# Substitution by substitution: a nanobody on a thioredoxin-like fold protein

The target is a bacterial thioredoxin-like fold domain-containing protein, and the binder is a nanobody. Residues are numbered sequentially along each chain.

Target sequence: MSKVKVEFINTCSCCEEYGRIIRSVASGHGDKVEVKIYIAGKDFDYLKKYGPVTRGTMIINGEKRLDTLSREIIEKAVTDALARSGD

Starting nanobody: QVQLQESGGGLVQAGGSLRLSCAASGRTSSIIMMGWFRQAPGKEREFVAAISWSSGSTNYADSVKGRFTISRDNAKNTVYLQMNSLKPEDTAVYYCAADARVSSSRLAMYWGQGTQVTVSS

This is the structural model for those sequences.
């Protein structure tokens, strides 16, 4: 059983709501989705993995990057990833 | 908006030490982090060390932990990298980096021109 890994790089107070939305969407899928949040200026591990970012960025399974976010975009990205992991 | 100037590179024998410095100028109040990356010939640029500008928290690449120490002088807008127990595999161009807030929602990373560190066996 593979889990979907969702990472979010929080670059500002204005994008904190996306972190909350990501956690809310993930909680609706139980243990099938895991979430990691990085805070720019405090957490540096994302720089090792992904390099610098210019704005709040969601990353799915270490590959798909999204930096234009809404609840609808987040929900679709997570459900699309779950459908693929069920294969 | 942020300019970075590295110094302190050079040639050193294995086991030796060097201290790199990087002074920031321009819109330095926007800096949230400073750090160092390096690039060896034929390799991608890799993270070495970073320090949070507000808290002083540090992070290091596994390959340099225990040998390298990053520190800062906020009054001078300067970051330092003390490199001890140097190995030939540390040979690279070392780039100073500063992550800075350029708007309420956007960051940009600024880079120095690089300083060569060569460690001979």
């Amino acid at each position: 059983m593979s889990k979907v890994k969702v990472e979010f790089i929080n670059t500002c107070s204005c994008c904190e709501e996306y972190g909350r939305i990501i956690r809310s969407v993930a909680s609706g899928h139980g243990d099938k989705v895991e979430v990691k949040i990085y805070i720019a200026g405090k957490d540096f591990d994302y720089l090792k993995k992904y390099g610098p970012v210019t704005r709040g960025t969601m990353i799915i399974n270490g590959e798909k990057r999204l930096d234009t976010l809404s609840r609808e975009i987040i929900e679709k990205a997570v459900t699309d990833a779950l459908a693929r992991s069920g294969d | 908006q942020v300019q970075l100037q590295e110094s302190g590179g050079g040639l050193v024998q294995a086991g030796g030490s060097l201290r790199l410095s990087c002074a920031a100028s321009g819109r330095t109040s926007s800096i949230i982090m400073m750090g160092w990356f390096r690039q060896a010939p034929g390799k991608e640029r890799e993270f070495v060390a970073a320090i949070s500008w507000s808290s002083g928290s540090t992070n290091y690449a596994d390959s340099v932990k225990g040998r390298f120490t990053i520190s800062r002088d906020n009054a001078k807008n300067t970051v330092y990298l003390q490199m001890n127990s140097l190995k030939p595999e540390d040979t690279a161009v070392y780039y100073c980096a500063a992550d800075a807030r350029v708007s309420s929602s956007r960051l940009a990373m600024y880079w120095g021109q690089g300083t060569q560190v060569t460690v001979s066996s």

Every structure and every binding outcome below is computed, not measured, so read each effect as a prediction.

## 1. S57R/N59G/S105R

Two of these substitutions are in CDR2 and one is in CDR3. In the starting nanobody, S57 only grazes target F44. N59 packs against F44 and hydrogen-bonds to target D45 and K48. S105 sits loosely among T11, C12, C14, T54 and R55 of the target.

The predicted outcome of S57R/N59G/S105R is a gain in binding to the target, and this mutant becomes the working design. R57 forms a salt bridge with target D43 and a side-chain hydrogen bond to the backbone of K42. R105 packs on C12, and its backbone bonds to T11. G59 gives up N59's bonds. Opposite charges at R57 and D43 probably help, but the three changes are not separated.

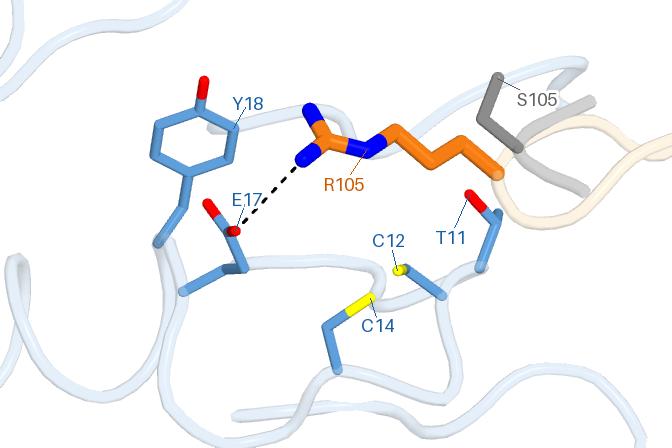
Close-up of S105R near target residues T11, C12, C14, E17 and Y18, with the old side chain gray, the new one orange and the target blue. In every panel, a dashed line is a polar contact in that particular model; the description keeps to bonds found in a majority of the models.

## 2. R105S/R106E

Both positions are in CDR3. R105 packs on target C12 and makes a backbone hydrogen bond to T11. Its neighbor R106 sits close to target R55, positive beside positive.

It seems from the model that R105S/R106E, placed in the working design, is inconsequential for binding, so the working design stays. S105 keeps the backbone bond to T11 but loses the C12 packing. E106 packs on T54 and R55 and forms a salt bridge with R55. That new charge pair may offset what R105 gave up.

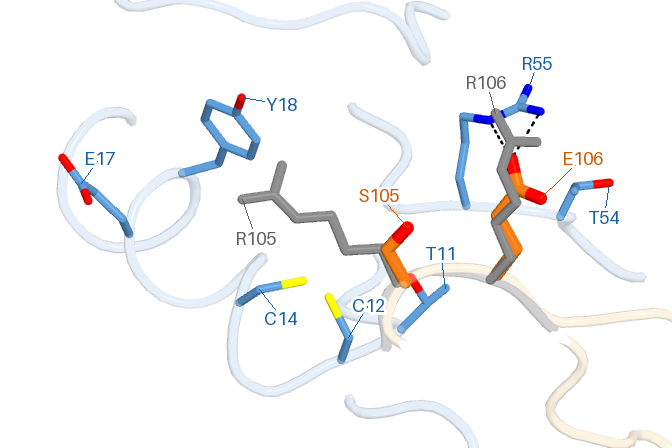
Close-up of R105S and R106E with target residues T11, C12, C14, E17, Y18, T54 and R55.

## 3. S54A

S54 is in CDR2 and has no steady contact with the target.

Model output for S54A: predicted binding to the target is unaltered, and the working design is kept. A54 makes no steady contact either. Removing a small polar group that touches nothing would be expected to change little.

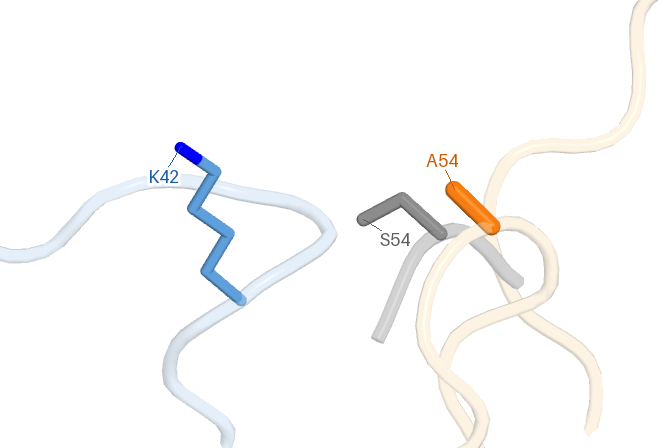
Close-up of S54A, with target residue K42 drawn.

## 4. R101K/S104E/L107T

All three are in CDR3. R101's side chain hydrogen-bonds to the backbone of target T11, and S104 lightly touches C12. L107 packs on T11 and pairs backbone to backbone with T54.

Mutation: R101K/S104E/L107T | predicted binding call: greatly weakened relative to the working design, which is retained. K101 has no steady contact, and E104 only brushes C12 and C14. T107 keeps both of L107's contacts, while R105 loses its own to T11 and C12. Lysine keeps arginine's positive charge but not its hydrogen bond, so charge alone may not be enough at 101. The three changes remain entangled.

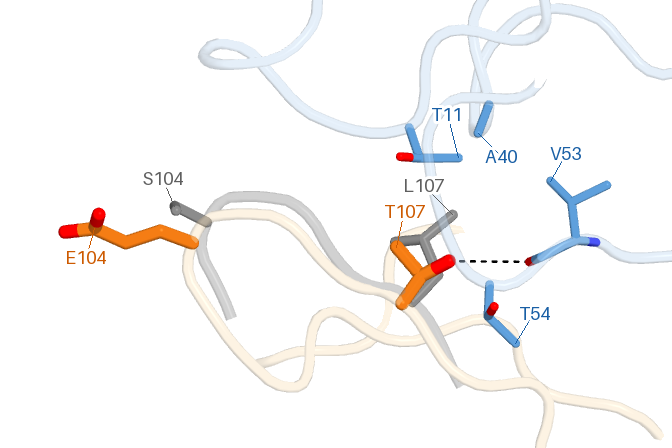
Close-up of S104E and L107T with target residues T11, A40, V53 and T54.

## 5. L107F

This is a single CDR3 substitution at the leucine that packs on target T11 and pairs with T54 through its backbone.

The predicted outcome of L107F is a large loss of binding to the target, so the working design is unchanged. The model gives no reliable placement for F107, which leaves no new contacts to interpret. Phenylalanine is bulkier than leucine and may not fit in the same space.

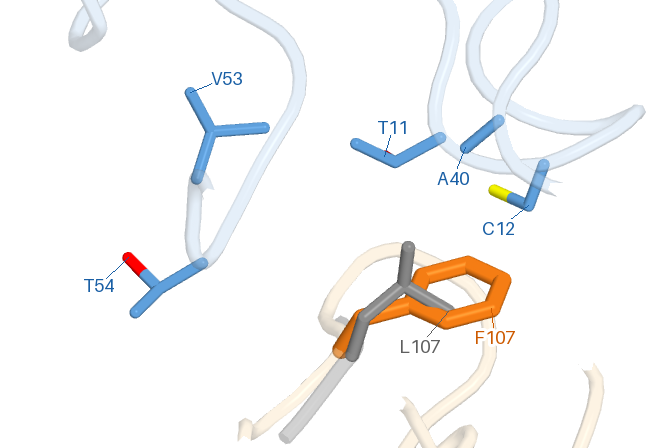
Close-up of L107F with target residues T11, C12, A40, V53 and T54.

## 6. S52D/R106K

S52, in CDR2, uses its side chain to hydrogen-bond to the backbone of target G41. R106, in CDR3, is the arginine near target R55.

It seems from the model that S52D/R106K, placed in the working design, is strongly unfavorable to binding, and it is not carried forward. Neither new residue has a trustworthy position. K106 would still put a positive charge near R55, which may be part of the problem, but the pair cannot be split.

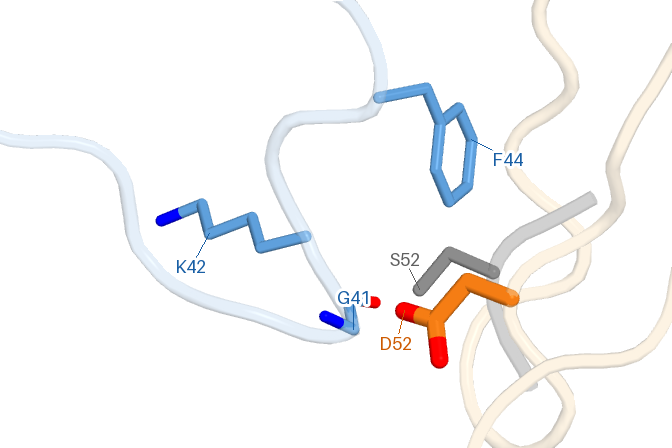
Close-up of S52D with target residues G41, K42 and F44.

## 7. S52V/G59K/R106Y

Here S52 again bonds to the G41 backbone, G59 only skims target F44, and R106 faces R55.

Model output for S52V/G59K/R106Y: predicted binding to the target is severely impaired, and the working design stands. The interface cannot be placed with confidence, so the contacts explain nothing here. One certain difference is that valine cannot make the side-chain hydrogen bond that S52 makes.

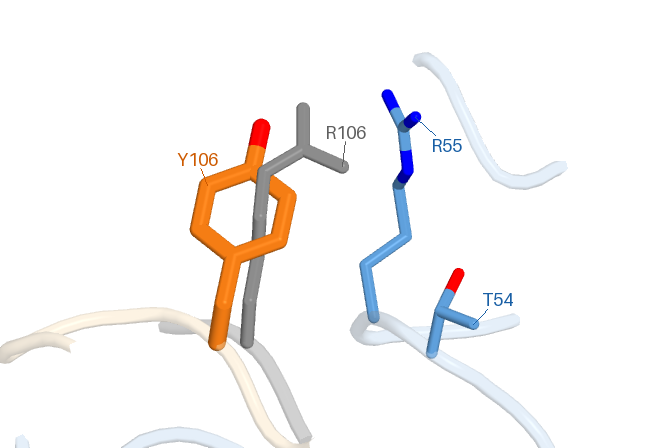
Close-up of R106Y laid onto the earlier design's pose, with target residues T54 and R55.

## 8. R57S/D99I/R105S

R57 holds its salt bridge with target D43 and its bond to the K42 backbone. D99, in CDR3, lightly touches target Y46. R105 packs on C12 and bonds to T11 through its backbone.

Mutation: R57S/D99I/R105S | predicted binding call: weakened relative to the working design, which stays in place. S57 packs on F44 instead, I99 finds no steady contact, and S105 is left with loose touches. Losing the contacts of two arginines at once may explain the drop, though I99 could also contribute.

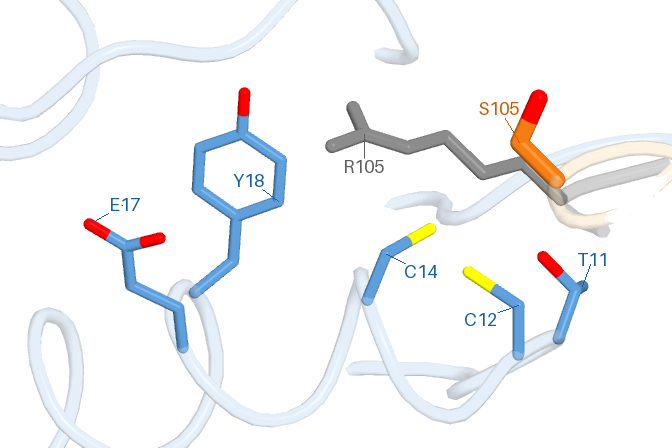
Close-up of R105S with target residues T11, C12, C14, E17 and Y18.

## 9. D99Q/R106V

Both are CDR3 positions. D99 makes only slight contact with target Y46, and R106 is the positive charge near R55.

The predicted outcome of D99Q/R106V is a gain in binding to the target, and this mutant becomes the new working design. Q99's side chain hydrogen-bonds to the backbone of target V53. V106 loosely touches T11, T54 and R55. Nearby, R101 now packs on target S13, and S104 pairs with S13 backbone to backbone. Uncharged valine removes the like charge near R55, a plausible benefit that cannot be separated from Q99's new bond.

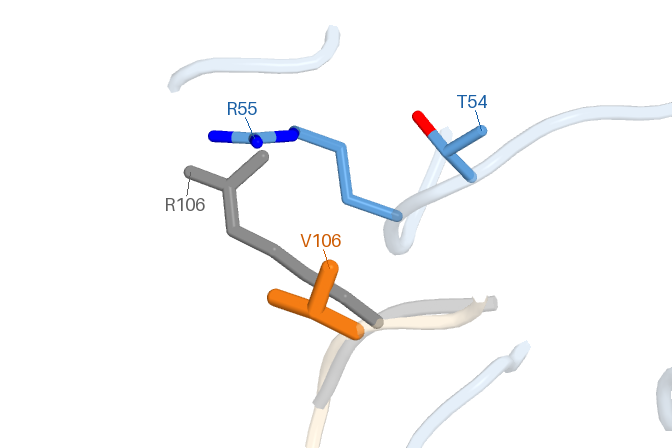
Close-up of R106V with target residues T54 and R55.

## 10. S52G

S52 in CDR2 hydrogen-bonds to the G41 backbone and packs on target F44.

It seems from the model that S52G, placed in the working design, is favorable to binding, and it is carried forward. G52 has only faint contact with G41 and F44, so the gain does not come from its own contacts. Around it, I32 packs on target A40, R57 on K42, and R105 on Y18. With no side chain at 52, the neighboring residues may settle more closely.

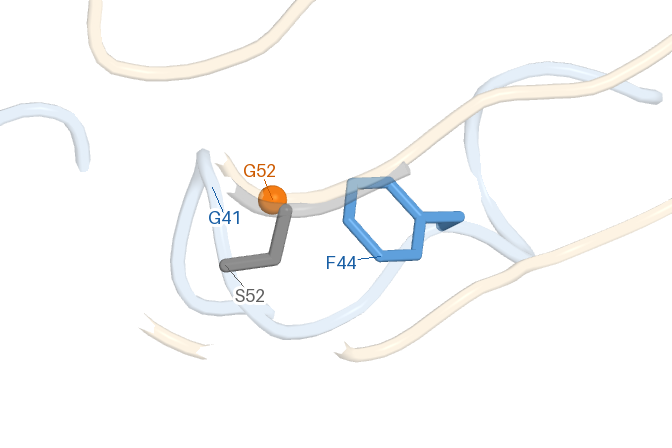
Close-up of S52G with target residues G41 and F44.

## 11. G59L/R101A

G59 lies lightly against target F44. R101 hydrogen-bonds to the T11 backbone and packs on S13.

Model output for G59L/R101A: predicted binding to the target is badly impaired, and the working design remains. The model does not settle on a dependable pose. Alanine cannot supply R101's side-chain hydrogen bond, which is a likely cost, but L59 arrived at the same time.

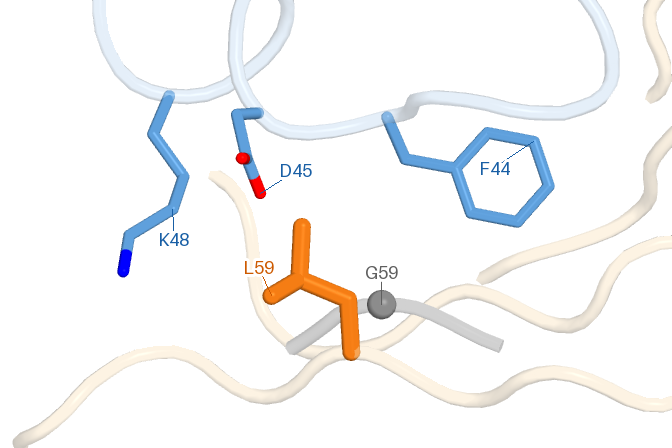
Close-up of G59L with target residues F44, D45 and K48.

## 12. M109A

M109, late in CDR3, packs on target P52.

Mutation: M109A | predicted binding call: unchanged relative to the working design, which is kept. A109 has no steady contact, and R105 no longer packs on Y18. Q99, however, now packs on P52, which may make up for the missing methionine.

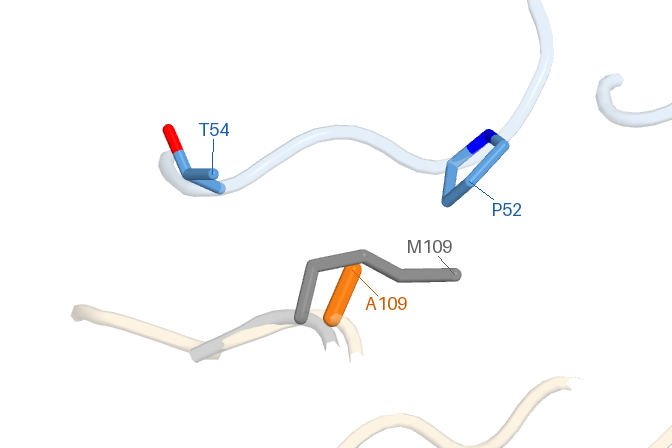
Close-up of M109A with target residues P52 and T54.

## 13. I32E/Q99F/R105S

I32, in CDR1, packs on target A40. Q99 bonds to the V53 backbone. R105 packs on C12 and Y18, forms a salt bridge with E17, and bonds to T11 through its backbone.

The predicted outcome of I32E/Q99F/R105S is a large loss of binding to the target, so the working design continues. E32 has no steady contact, F99 packs on P52, and S105 keeps only the backbone bond. A charged residue is a poor substitute for isoleucine beside alanine, which may account for part of the loss.

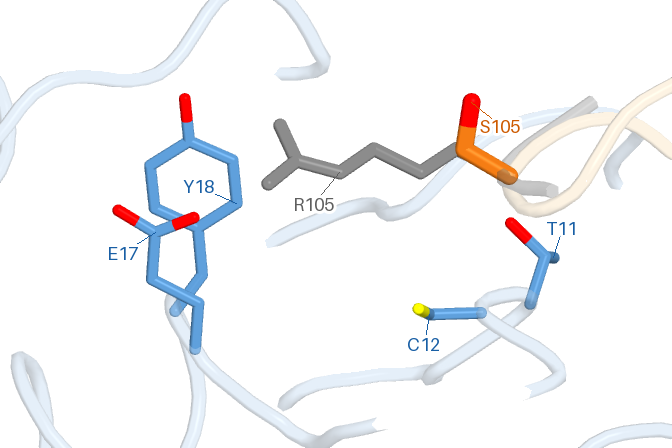
Close-up of R105S with target residues T11, C12, E17 and Y18.

## 14. I32A/S55R/R105N

I32 packs on A40, and the side chain of S55, in CDR2, bonds to the G41 backbone. R105 has the same contacts as before.

It seems from the model that I32A/S55R/R105N, placed in the working design, is strongly unfavorable to binding, and it is dropped. A32 barely reaches G41, R55 of the binder has no steady contact, and N105 packs on C14 instead. R101 also loses its contacts with T11 and S13. Uncharged asparagine cannot form R105's salt bridge with E17, one likely loss among several.

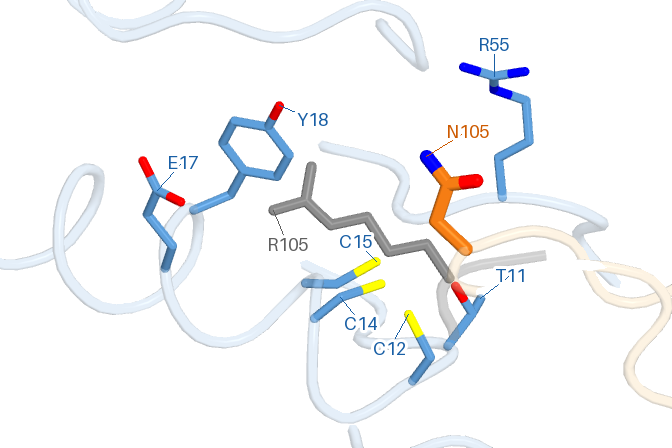
Close-up of R105N with target residues T11, C12, C14, C15, E17, Y18 and R55.

## 15. I51R/G52S/S104G

I51 and G52, both in CDR2, make light contact near target F44. S104 bonds to S13 through its backbone.

Model output for I51R/G52S/S104G: predicted binding to the target is greatly impaired, and the working design holds. S52 regains its bond to the G41 backbone, but G104 loses the S13 bonds and R105 loses its salt bridge with E17. R51 places a charge beside F44, which may be costly. No single change can be blamed.

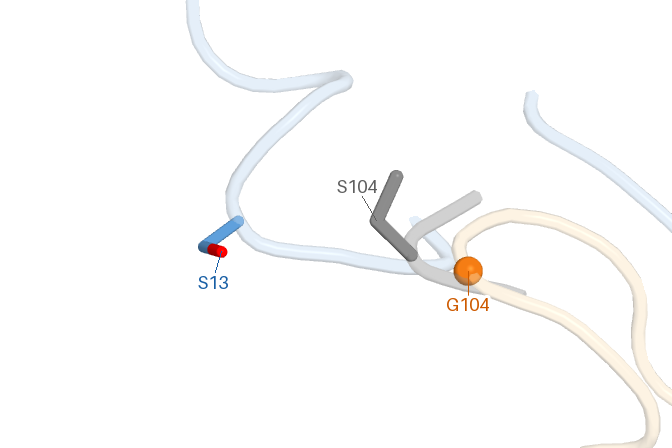
Close-up of S104G with target residue S13.

## 16. M33E/L107T

M33, in CDR1, packs on target G41 and F44. L107 packs on T11 and pairs with T54.

Mutation: M33E/L107T | predicted binding call: far weaker relative to the working design, which is retained. E33 still packs there and adds hydrogen bonds to Y46 and the G41 backbone. T107 bonds to the V53 backbone, but Q99 and R101 lose their backbone-directed bonds. Burying a charge against F44 may cost more than the new bonds return.

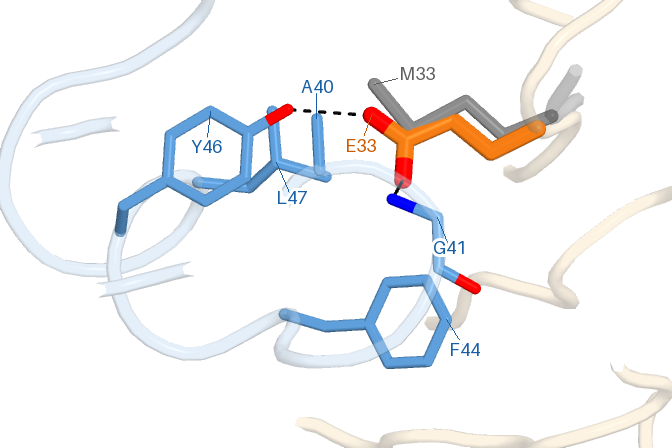
Close-up of M33E with target residues A40, G41, F44, Y46 and L47.

## 17. I32L/G52S

I32 packs on A40, while G52 sits lightly by G41 and F44.

The predicted outcome of I32L/G52S is a large loss of binding to the target, and the working design is unchanged. S52 restores the G41 bond, yet L32 only grazes A40 and G41, and R57 and R105 lose their packing on K42 and Y18. A side chain at 52 may crowd its neighbors, though these contacts do not fully explain so large a drop.

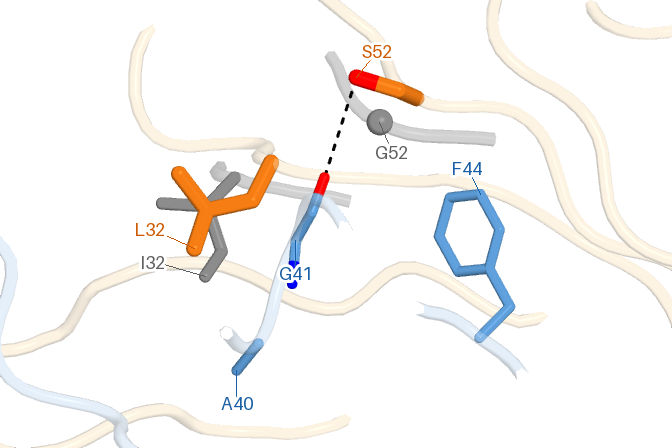
Close-up of I32L and G52S with target residues A40, G41 and F44.

## 18. R57G/V106Y

R57 packs on K42 and forms a salt bridge with D43. V106 loosely touches T11, T54 and R55.

It seems from the model that R57G/V106Y, placed in the working design, is inconsequential for binding, so it is not adopted. G57 just touches F44, and R105 loses Y18. Y106 packs on R55, and this aromatic contact may offset the lost salt bridge.

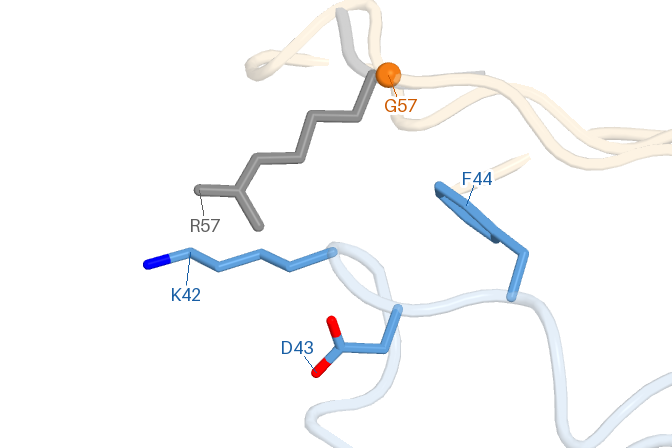
Close-up of R57G with target residues K42, D43 and F44.

The overall best is therefore the mutant from trial 10, which carries S52G, S57R, N59G, D99Q, S105R and R106V. It is predicted to bind far better than the start.

Final nanobody: QVQLQESGGGLVQAGGSLRLSCAASGRTSSIIMMGWFRQAPGKEREFVAAIGWSSGRTGYADSVKGRFTISRDNAKNTVYLQMNSLKPEDTAVYYCAAQARVSSRVLAMYWGQGTQVTVSS

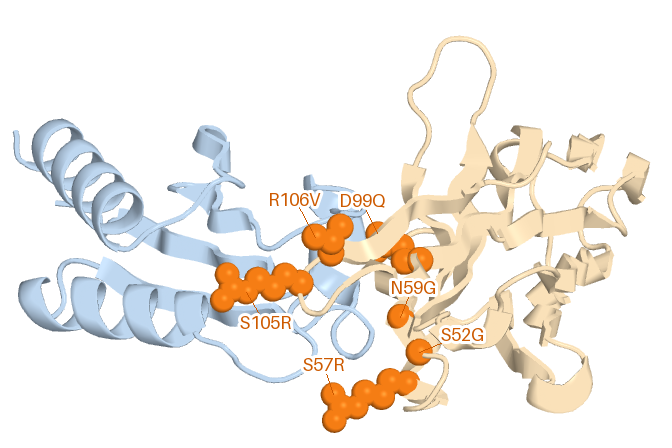
The whole final complex, target pale blue and binder pale orange, with side chains that differ from the start shown as orange spheres.

## What this target wants from a binder

The predictions favor leucine at 107, packed on target T11. Phenylalanine alone is strongly unfavorable there, and threonine appears only in losing combinations. They also favor uncharged, nonpolar side chains at 32 and 33, against A40, G41 and F44, although every change there came with others. At 52, glycine is the best supported choice: it helps alone, and both mutants that restore serine lose.

Arginine at 101 looks valuable for its bond to the T11 backbone, since lysine and alanine both appear in losing mutants. Glutamine at 99 suits the V53 backbone, but its gain is shared with R106V. Arginines at 57 and 105 can pair with D43 and E17, yet each has been replaced without a predicted penalty when position 106 changed too. At 106, the case is against a positive charge near R55; valine, glutamate and tyrosine each occur in a mutant that holds or gains, though tyrosine also occurs in one that fails.

Positions 54 and 109 tolerate alanine. What to avoid is bulk at 107, a side chain at 52 and, more tentatively, charge against F44 or larger residues at 59.